Fitting a minibinder to a Streptomyces monooxygenase

One arginine stood out at this site on the antibiotic biosynthesis monooxygenase from Streptomyces: all three helices of the starting 70-residue minibinder came close to it. Every structure and outcome here was computed, with candidates ranked on their predicted interfaces rather than by experiment.

Target sequence: MSAEQPGPTTSGPATFVNSFTLHTTPEEFEEVFARTARFLEDRPGFLGYSLVRHVDEPDRYVNIARWADPAAFRAAVTDAGFVPHAQALRAISTSSANLYVERRTVTAETR

Starting binder: SDEQAEALVELIQQALVRFFFSDNPEEKKKQLKKVVKYYELLEKDPSADEEEKERIRKLFEALLKFEESQ

Structure prediction before any mutation:
Amino acid sequence: MSAEQPGPTTSGPATFVNSFTLHTTPEEFEEVFARTARFLEDRPGFLGYSLVRHVDEPDRYVNIARWADPAAFRAAVTDAGFVPHAQALRAISTSSANLYVERRTVTAETR
Amino acid sequence: SDEQAEALVELIQQALVRFFFSDNPEEKKKQLKKVVKYYELLEKDPSADEEEKERIRKLFEALLKFEESQ
């Protein structure tokens, strides 16, 4: 049976997208998220993130994070130090996440 | 073999990530079964690094404890 996922050694930048619905205030969520982000920023392969909020629904957020490759992301979130951050976020929100391989990235240059 | 052990570690990490980030109880159960299955195979692999086996076991135990507190 060919039930295998795409190989765990898939190379190239990865984008992690995690969609949150808050059970607390935006202010408390952003404080908790900032502490989580500080932990992840120090992990090998972290490239950056954007935390965005829905234009109309203040309890809807998305984290869009970039990593050097999928393996770097998986190592970071399976580090034992991540567990308390994950607990803190799950105490105050519900989320749904996926990891994507980047296919095309375009950045407009400033002249 | 070293290649088999490396593949098992990567499969365990993938399953742990899916277990951790899913909000679907059935998906979590499925991924937890994968972690157990792959860890048992890793434990029996003589080429697998013993420190890595212990690290994965401790992480798995921490994540199970986390899920029980939900």

That arginine, Arg90, lay in a largely helical stretch of the target that also presented Arg74, Thr78 and Phe82, beside strands carrying Phe16 and Ala97. The binder met this surface mainly with helices 1 and 3. Each candidate was made from, and compared with, the best design so far, called the reference.

1. Mutating glutamine 13 to methionine and valine 17 to asparagine, both in helix 1, was predicted to impair binding severely. Val17 had rested against the target's Arg74, while Gln13 had only grazed the surface. The candidate could not be placed reliably, so there were no new contacts to interpret, and the starting design remained the reference.

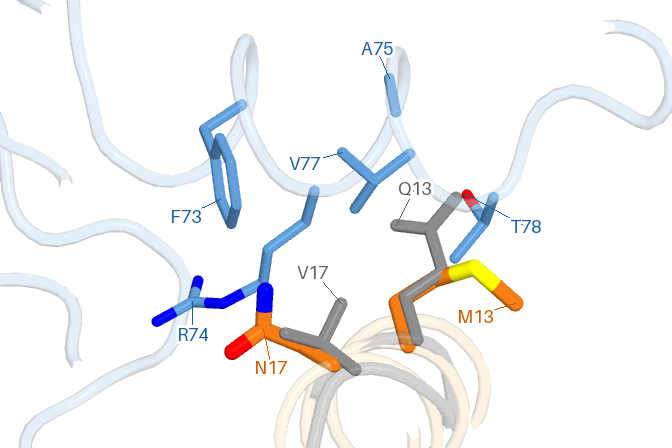
Glutamine 13 to methionine and valine 17 to asparagine, overlaid on the earlier pose, with old side chains gray, new ones orange and target residues, including Arg74 and Thr78, blue. Only one of the repeated predictions is pictured each time, with dashes for its possible hydrogen bonds; a bond that most other predictions lack is treated as absent in the text.

2. Glutamine 13 to arginine, phenylalanine 20 to leucine and lysine 28 to arginine together ranked higher. Arg13 settled against the target's Ala75 and Thr78. Leu20 gave up the ring's packing but kept a backbone hydrogen bond to the target's Arg90, which Arg28 in helix 2 now touched despite their like charges. The binder's Glu10 also gained a salt bridge to the target's Arg74. No single mutation could be credited, and all three were carried forward.

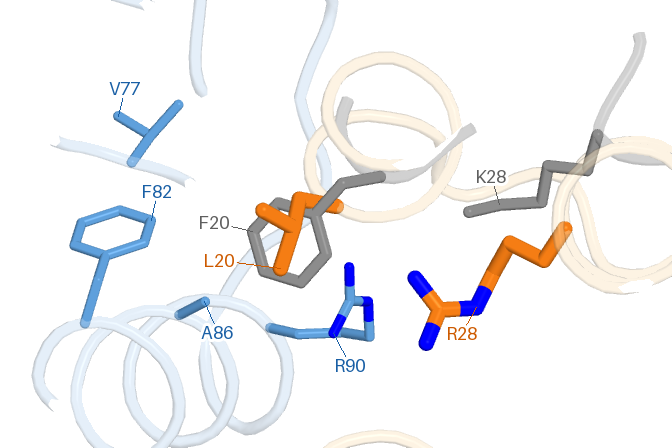
Phenylalanine 20 to leucine and lysine 28 to arginine, near the target's Phe82, Ala86 and Arg90.

3. Arginine 13 to tryptophan, with leucine 59 to serine in helix 3, ranked far lower and was dropped. Trp13 lay against the target's Arg74 and Thr78, and Ser59 hydrogen-bonded to that threonine's backbone. However, the binder's Glu10, Leu16 and Val17 lost their contacts, suggesting that the bulky indole disturbed the seating of helix 1.

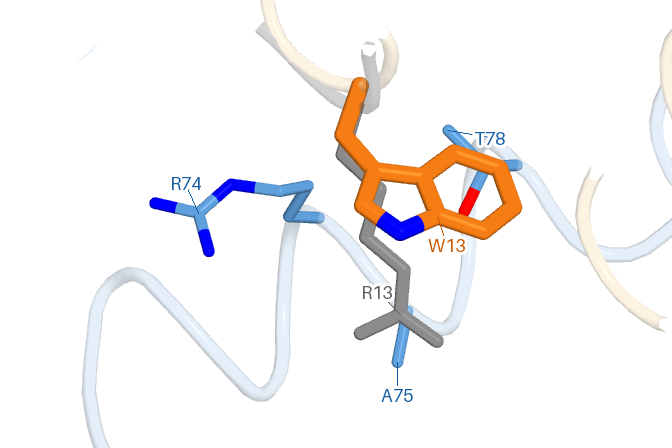
Arginine 13 to tryptophan, beside the target's Arg74, Ala75 and Thr78.

4. Valine 17 to threonine, aspartate 23 to asparagine and isoleucine 56 to alanine were predicted to be tolerated, leaving the reference unchanged. Thr17, shaped much like valine, still met the target's Arg74 and also reached Val77. In the binder's loop, Asn23 preserved a hydrogen bond to the backbone of the target's Ser95. Position 56 in helix 3 made no lasting contact either way.

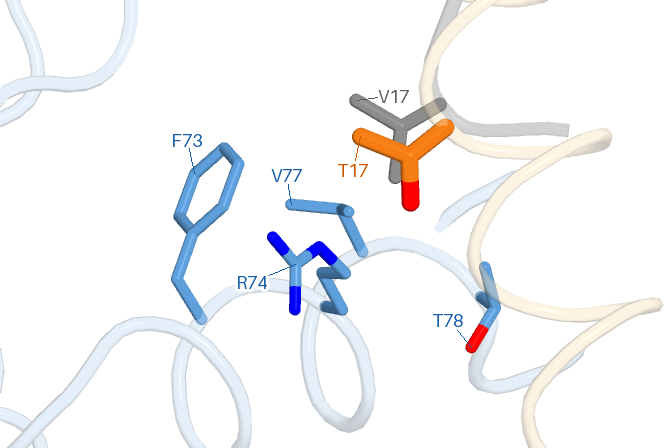
Valine 17 to threonine, with the target's Arg74 and Val77.

5. Leucine 59 to asparagine and phenylalanine 66 to alanine, both in helix 3, were predicted to improve binding and were kept. Leucine had simply leaned on the target's Thr78, whereas the amide also reached Asp79 and hydrogen-bonded to the Ala80 backbone, plausibly a good match for this polar turn. Ala66 still touched the target's Gln87. Either mutation could have supplied the gain.

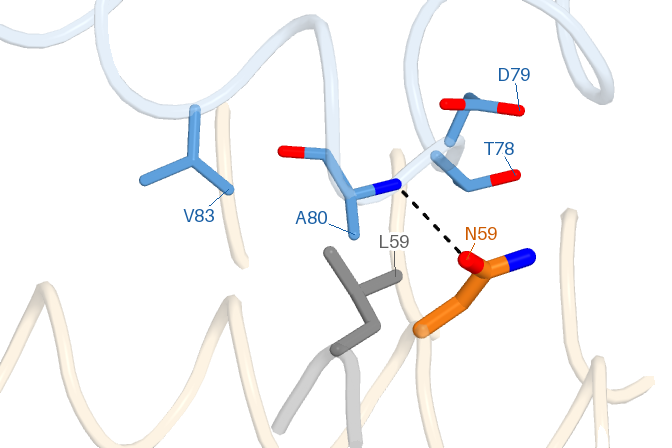
Leucine 59 to asparagine, beside the target's Thr78, Asp79 and Ala80.

6. With asparagine 24 to aspartate in the loop and glutamate 68 to arginine in helix 3, the candidate ranked lower and was set aside. Neither position held a steady contact before or after. Contacts elsewhere were both gained and lost, giving no clear explanation.

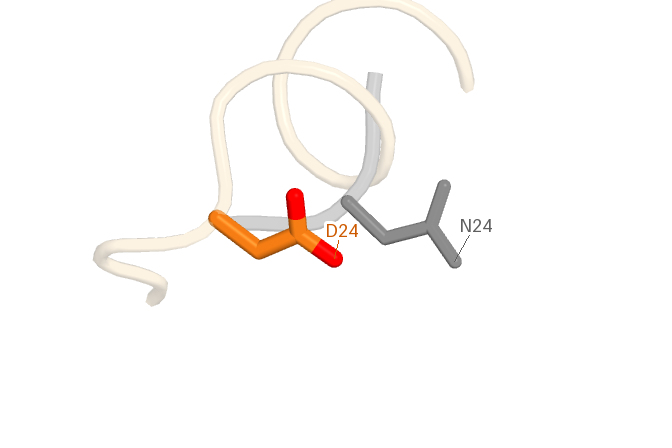
Asparagine 24 to aspartate, with no target residue near enough to draw.

7. Glutamate 27 to valine and asparagine 59 to leucine left the ranking about level, so the reference stood. Position 27 in helix 2 stayed out of the interface. Leu59 kept contact with the target's Thr78 but lost Asp79 and the hydrogen bond to Ala80, which suggested that this bond was dispensable here.

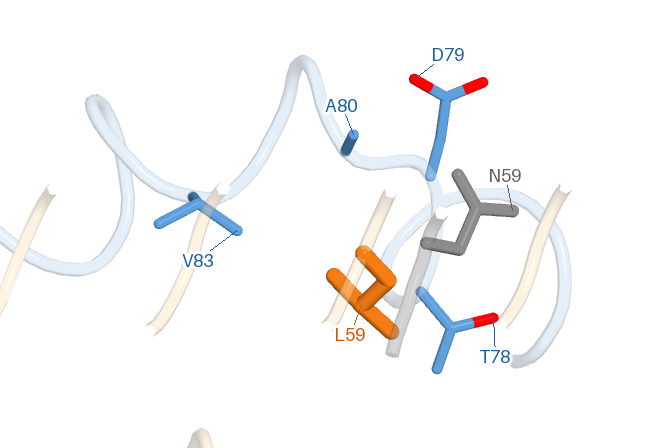
Asparagine 59 to leucine, near the target's Thr78, Asp79 and Ala80.

8. Asparagine 59 to histidine, paired with glutamine 70 to threonine at the binder's C-terminus, was predicted to be damaging and was not kept. His59 covered the same turn of the target but moved its hydrogen bond from the backbone of Ala80 to that of Thr78. Position 70 lost a glancing contact with the target's Arg90, and the binder's Glu67 lost its salt bridge there. The two effects could not be separated.

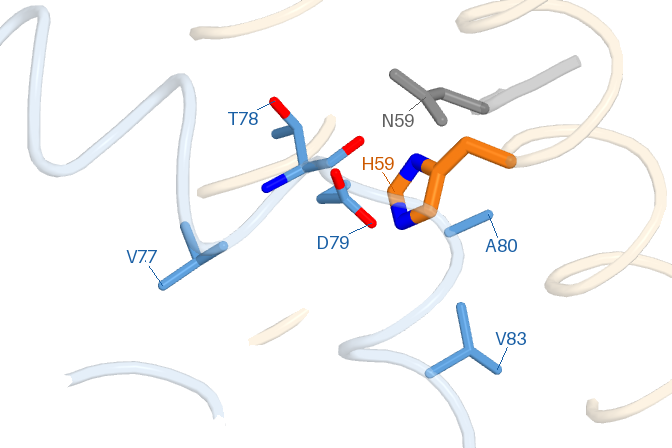
Asparagine 59 to histidine, with the target's Thr78, Asp79 and Ala80.

9. Glutamine 14 to aspartate in helix 1 and alanine 66 to isoleucine ranked lower, and both were discarded. Locally they looked attractive: Asp14 formed a salt bridge with the target's Arg74, and Ile66 added packing against the target's Val83. But the binder shifted, and its Arg13, Ala62 and Leu63 each lost a contact, which may have outweighed those additions.

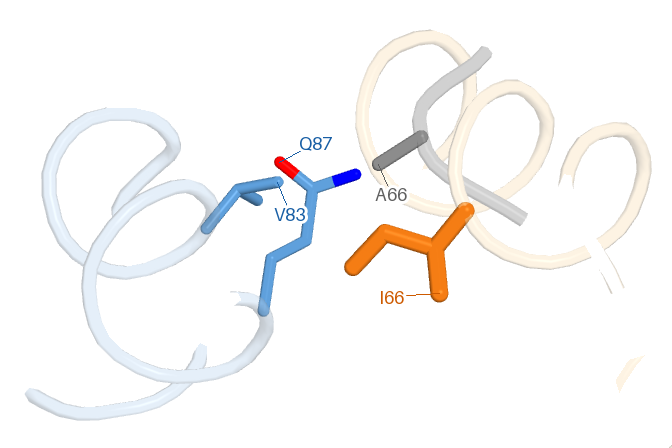
Alanine 66 to isoleucine, beside the target's Val83 and Gln87.

10. On its own, glutamine 70 to aspartate was predicted to impair binding, so glutamine stayed. It had brushed the target's Arg90, yet aspartate found no stable partner despite its complementary charge. The binder's Glu67 lost its salt bridge and other helix 3 contacts loosened, hinting at an indirect effect.

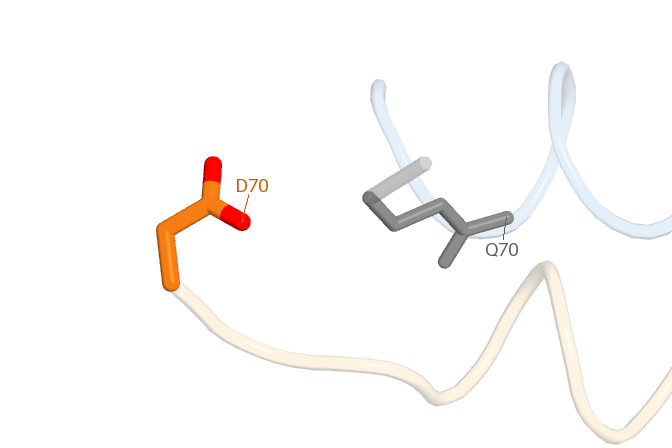
Glutamine 70 to aspartate, with the old binder overlaid on the new pose and no target residue near enough to draw.

11. Leucine 20 to glutamine and glutamine 70 to histidine were predicted to be neutral and were not adopted. Where Leu20 had only skimmed the target's Val77, Gln20 hydrogen-bonded to its backbone and packed against Phe82 and Ala86. His70 bonded to the target's Gln87. Losses at the binder's Asn59, Ala62 and Leu63 may have cancelled these gains.

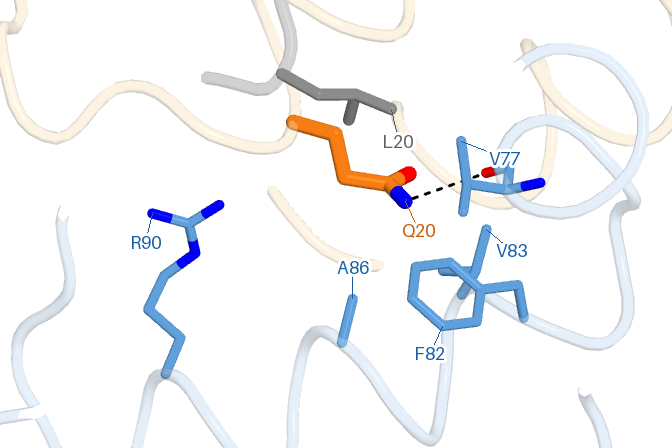
Leucine 20 to glutamine, among the target's Val77, Phe82, Ala86 and Arg90.

12. The single mutation valine 17 to leucine ranked far lower and was rejected. Valine had fitted against the target's Arg74, but with leucine no dependable binding arrangement emerged. Since threonine had been tolerated and the asparagine candidate had fared badly, the position seemed to need a compact, beta-branched side chain more than a hydrophobic one.

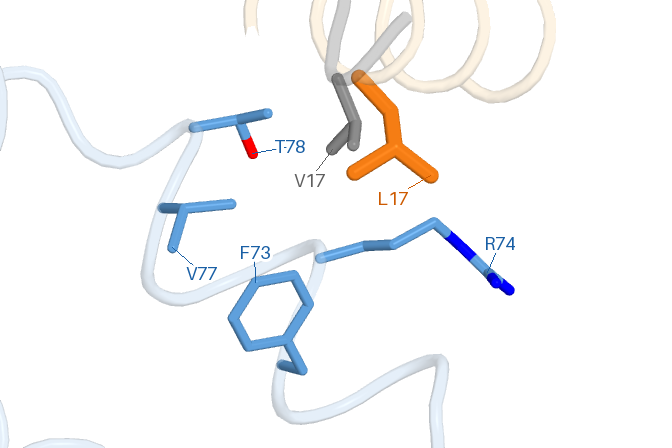
Valine 17 to leucine, near the target's Phe73, Arg74, Val77 and Thr78.

13. Phenylalanine 21 to valine in helix 1 and leucine 63 to tryptophan in helix 3 were predicted to be advantageous, giving a new reference. Leu63 had touched the target's Thr78 and Val83. The indole extended that packing to Phe82 and Ala86 and added a hydrogen bond to the Thr78 backbone, which leucine's side chain cannot make. Val21, meanwhile, lost the target's Phe16 and Phe73, keeping only Ala97.

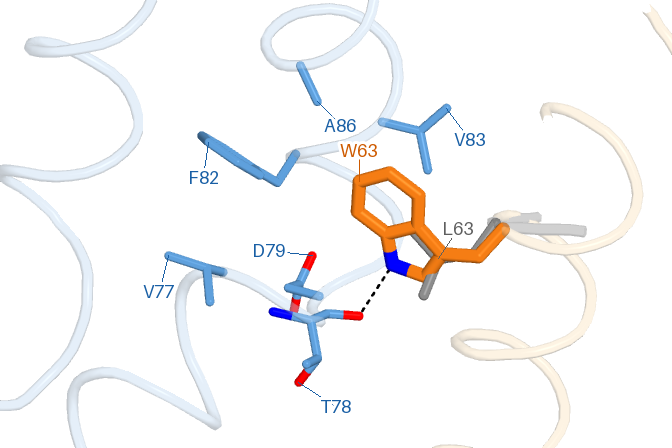
Leucine 63 to tryptophan, with the target's Thr78, Phe82, Val83 and Ala86.

14. Reverting tryptophan 63 to leucine was predicted to be strongly damaging. The hydrogen bond and the packing against the target's Phe82 and Ala86 disappeared, the binder moved, and its Asn59 and Ala62 lost contacts too. This isolated the tryptophan as the source of the preceding gain, probably as an anchor for helix 3, and it was retained.

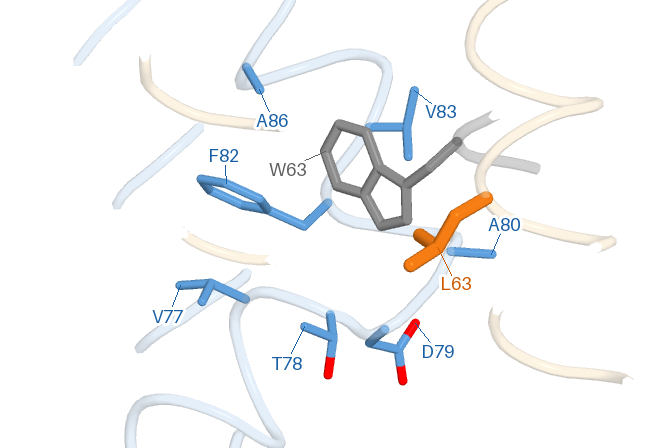
Tryptophan 63 to leucine, beside the target's Thr78, Ala80, Phe82 and Ala86.

15. Reverting valine 21 to phenylalanine ranked higher, and this candidate became the reference. The ring recovered the target's Phe16 and Phe73 while keeping Ala97, apparently filling an aromatic pocket that valine was too short to reach. The earlier valine mutation had therefore been a cost masked by Trp63.

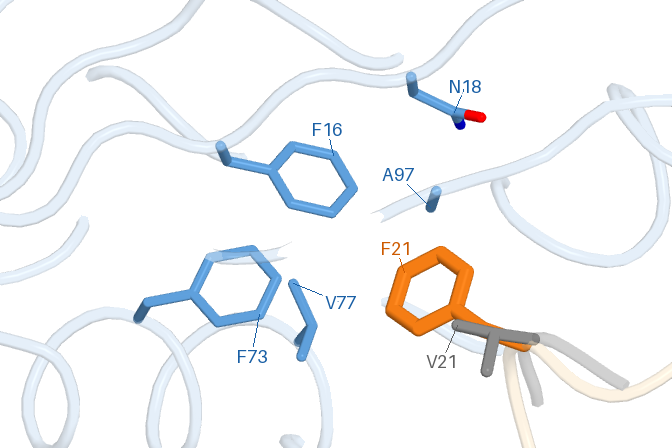
Valine 21 to phenylalanine, among the target's Phe16, Phe73 and Ala97.

16. Glutamate 10 to leucine in helix 1, with asparagine 59 to leucine, was predicted to impair binding greatly, and neither was kept. Leu10 forfeited the salt bridge to the target's Arg74, and Leu59 exchanged the hydrogen bond to the target's Ala80 for nonpolar packing. Because Leu59 had been tolerated in candidate 7, the lost salt bridge was the likelier cause, although that comparison predated Trp63.

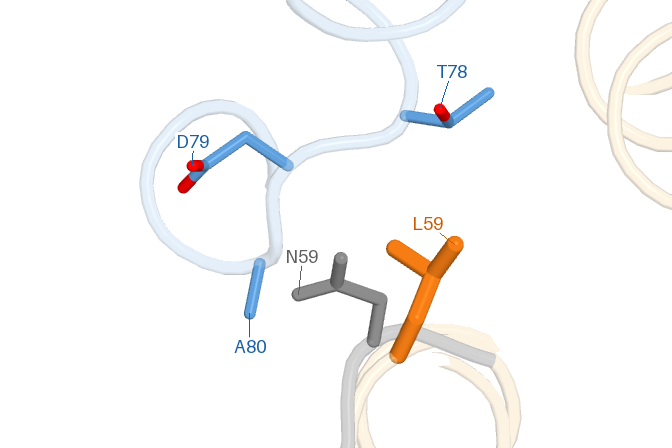
Asparagine 59 to leucine, with the target's Thr78, Asp79 and Ala80.

The best design was candidate 15, which ranked far higher than the start and had a confidently predicted interface. It carried six mutations, leaving Arg13, Leu20, Arg28, Asn59, Trp63 and Ala66 in the binder.

Final binder: SDEQAEALVELIRQALVRFLFSDNPEERKKQLKKVVKYYELLEKDPSADEEEKERIRKNFEAWLKAEESQ

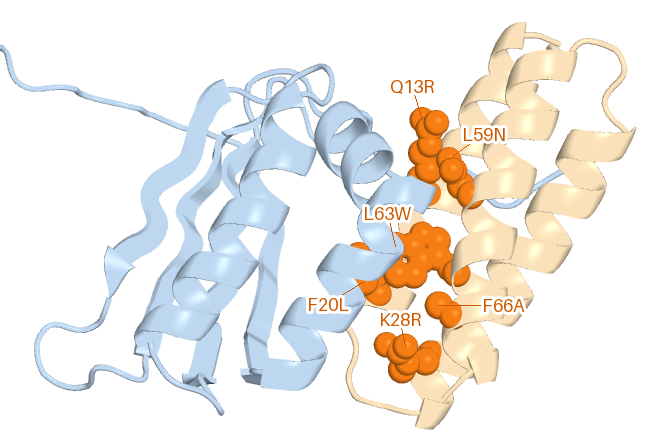
The final complex, with the target pale blue, the binder pale orange and side chains that differ from the start as orange spheres.

Overall, the predictions favored two aromatic anchors on the binder: phenylalanine at 21, reaching the target's Phe16 and Phe73, and tryptophan at 63, covering the target's Phe82, Val83 and Ala86 while bonding to the Thr78 backbone. Around the target's Arg74 they favored a small beta-branched residue at binder position 17 and, on less direct evidence, glutamate at 10 and arginine at 13. Asparagine at 59 and leucine at 20 suited the site, though neither appeared irreplaceable. The changes to avoid were leucine at 17, smaller aliphatic residues at either anchor and aspartate at 70, along with new local contacts that came at the price of unseating a helix.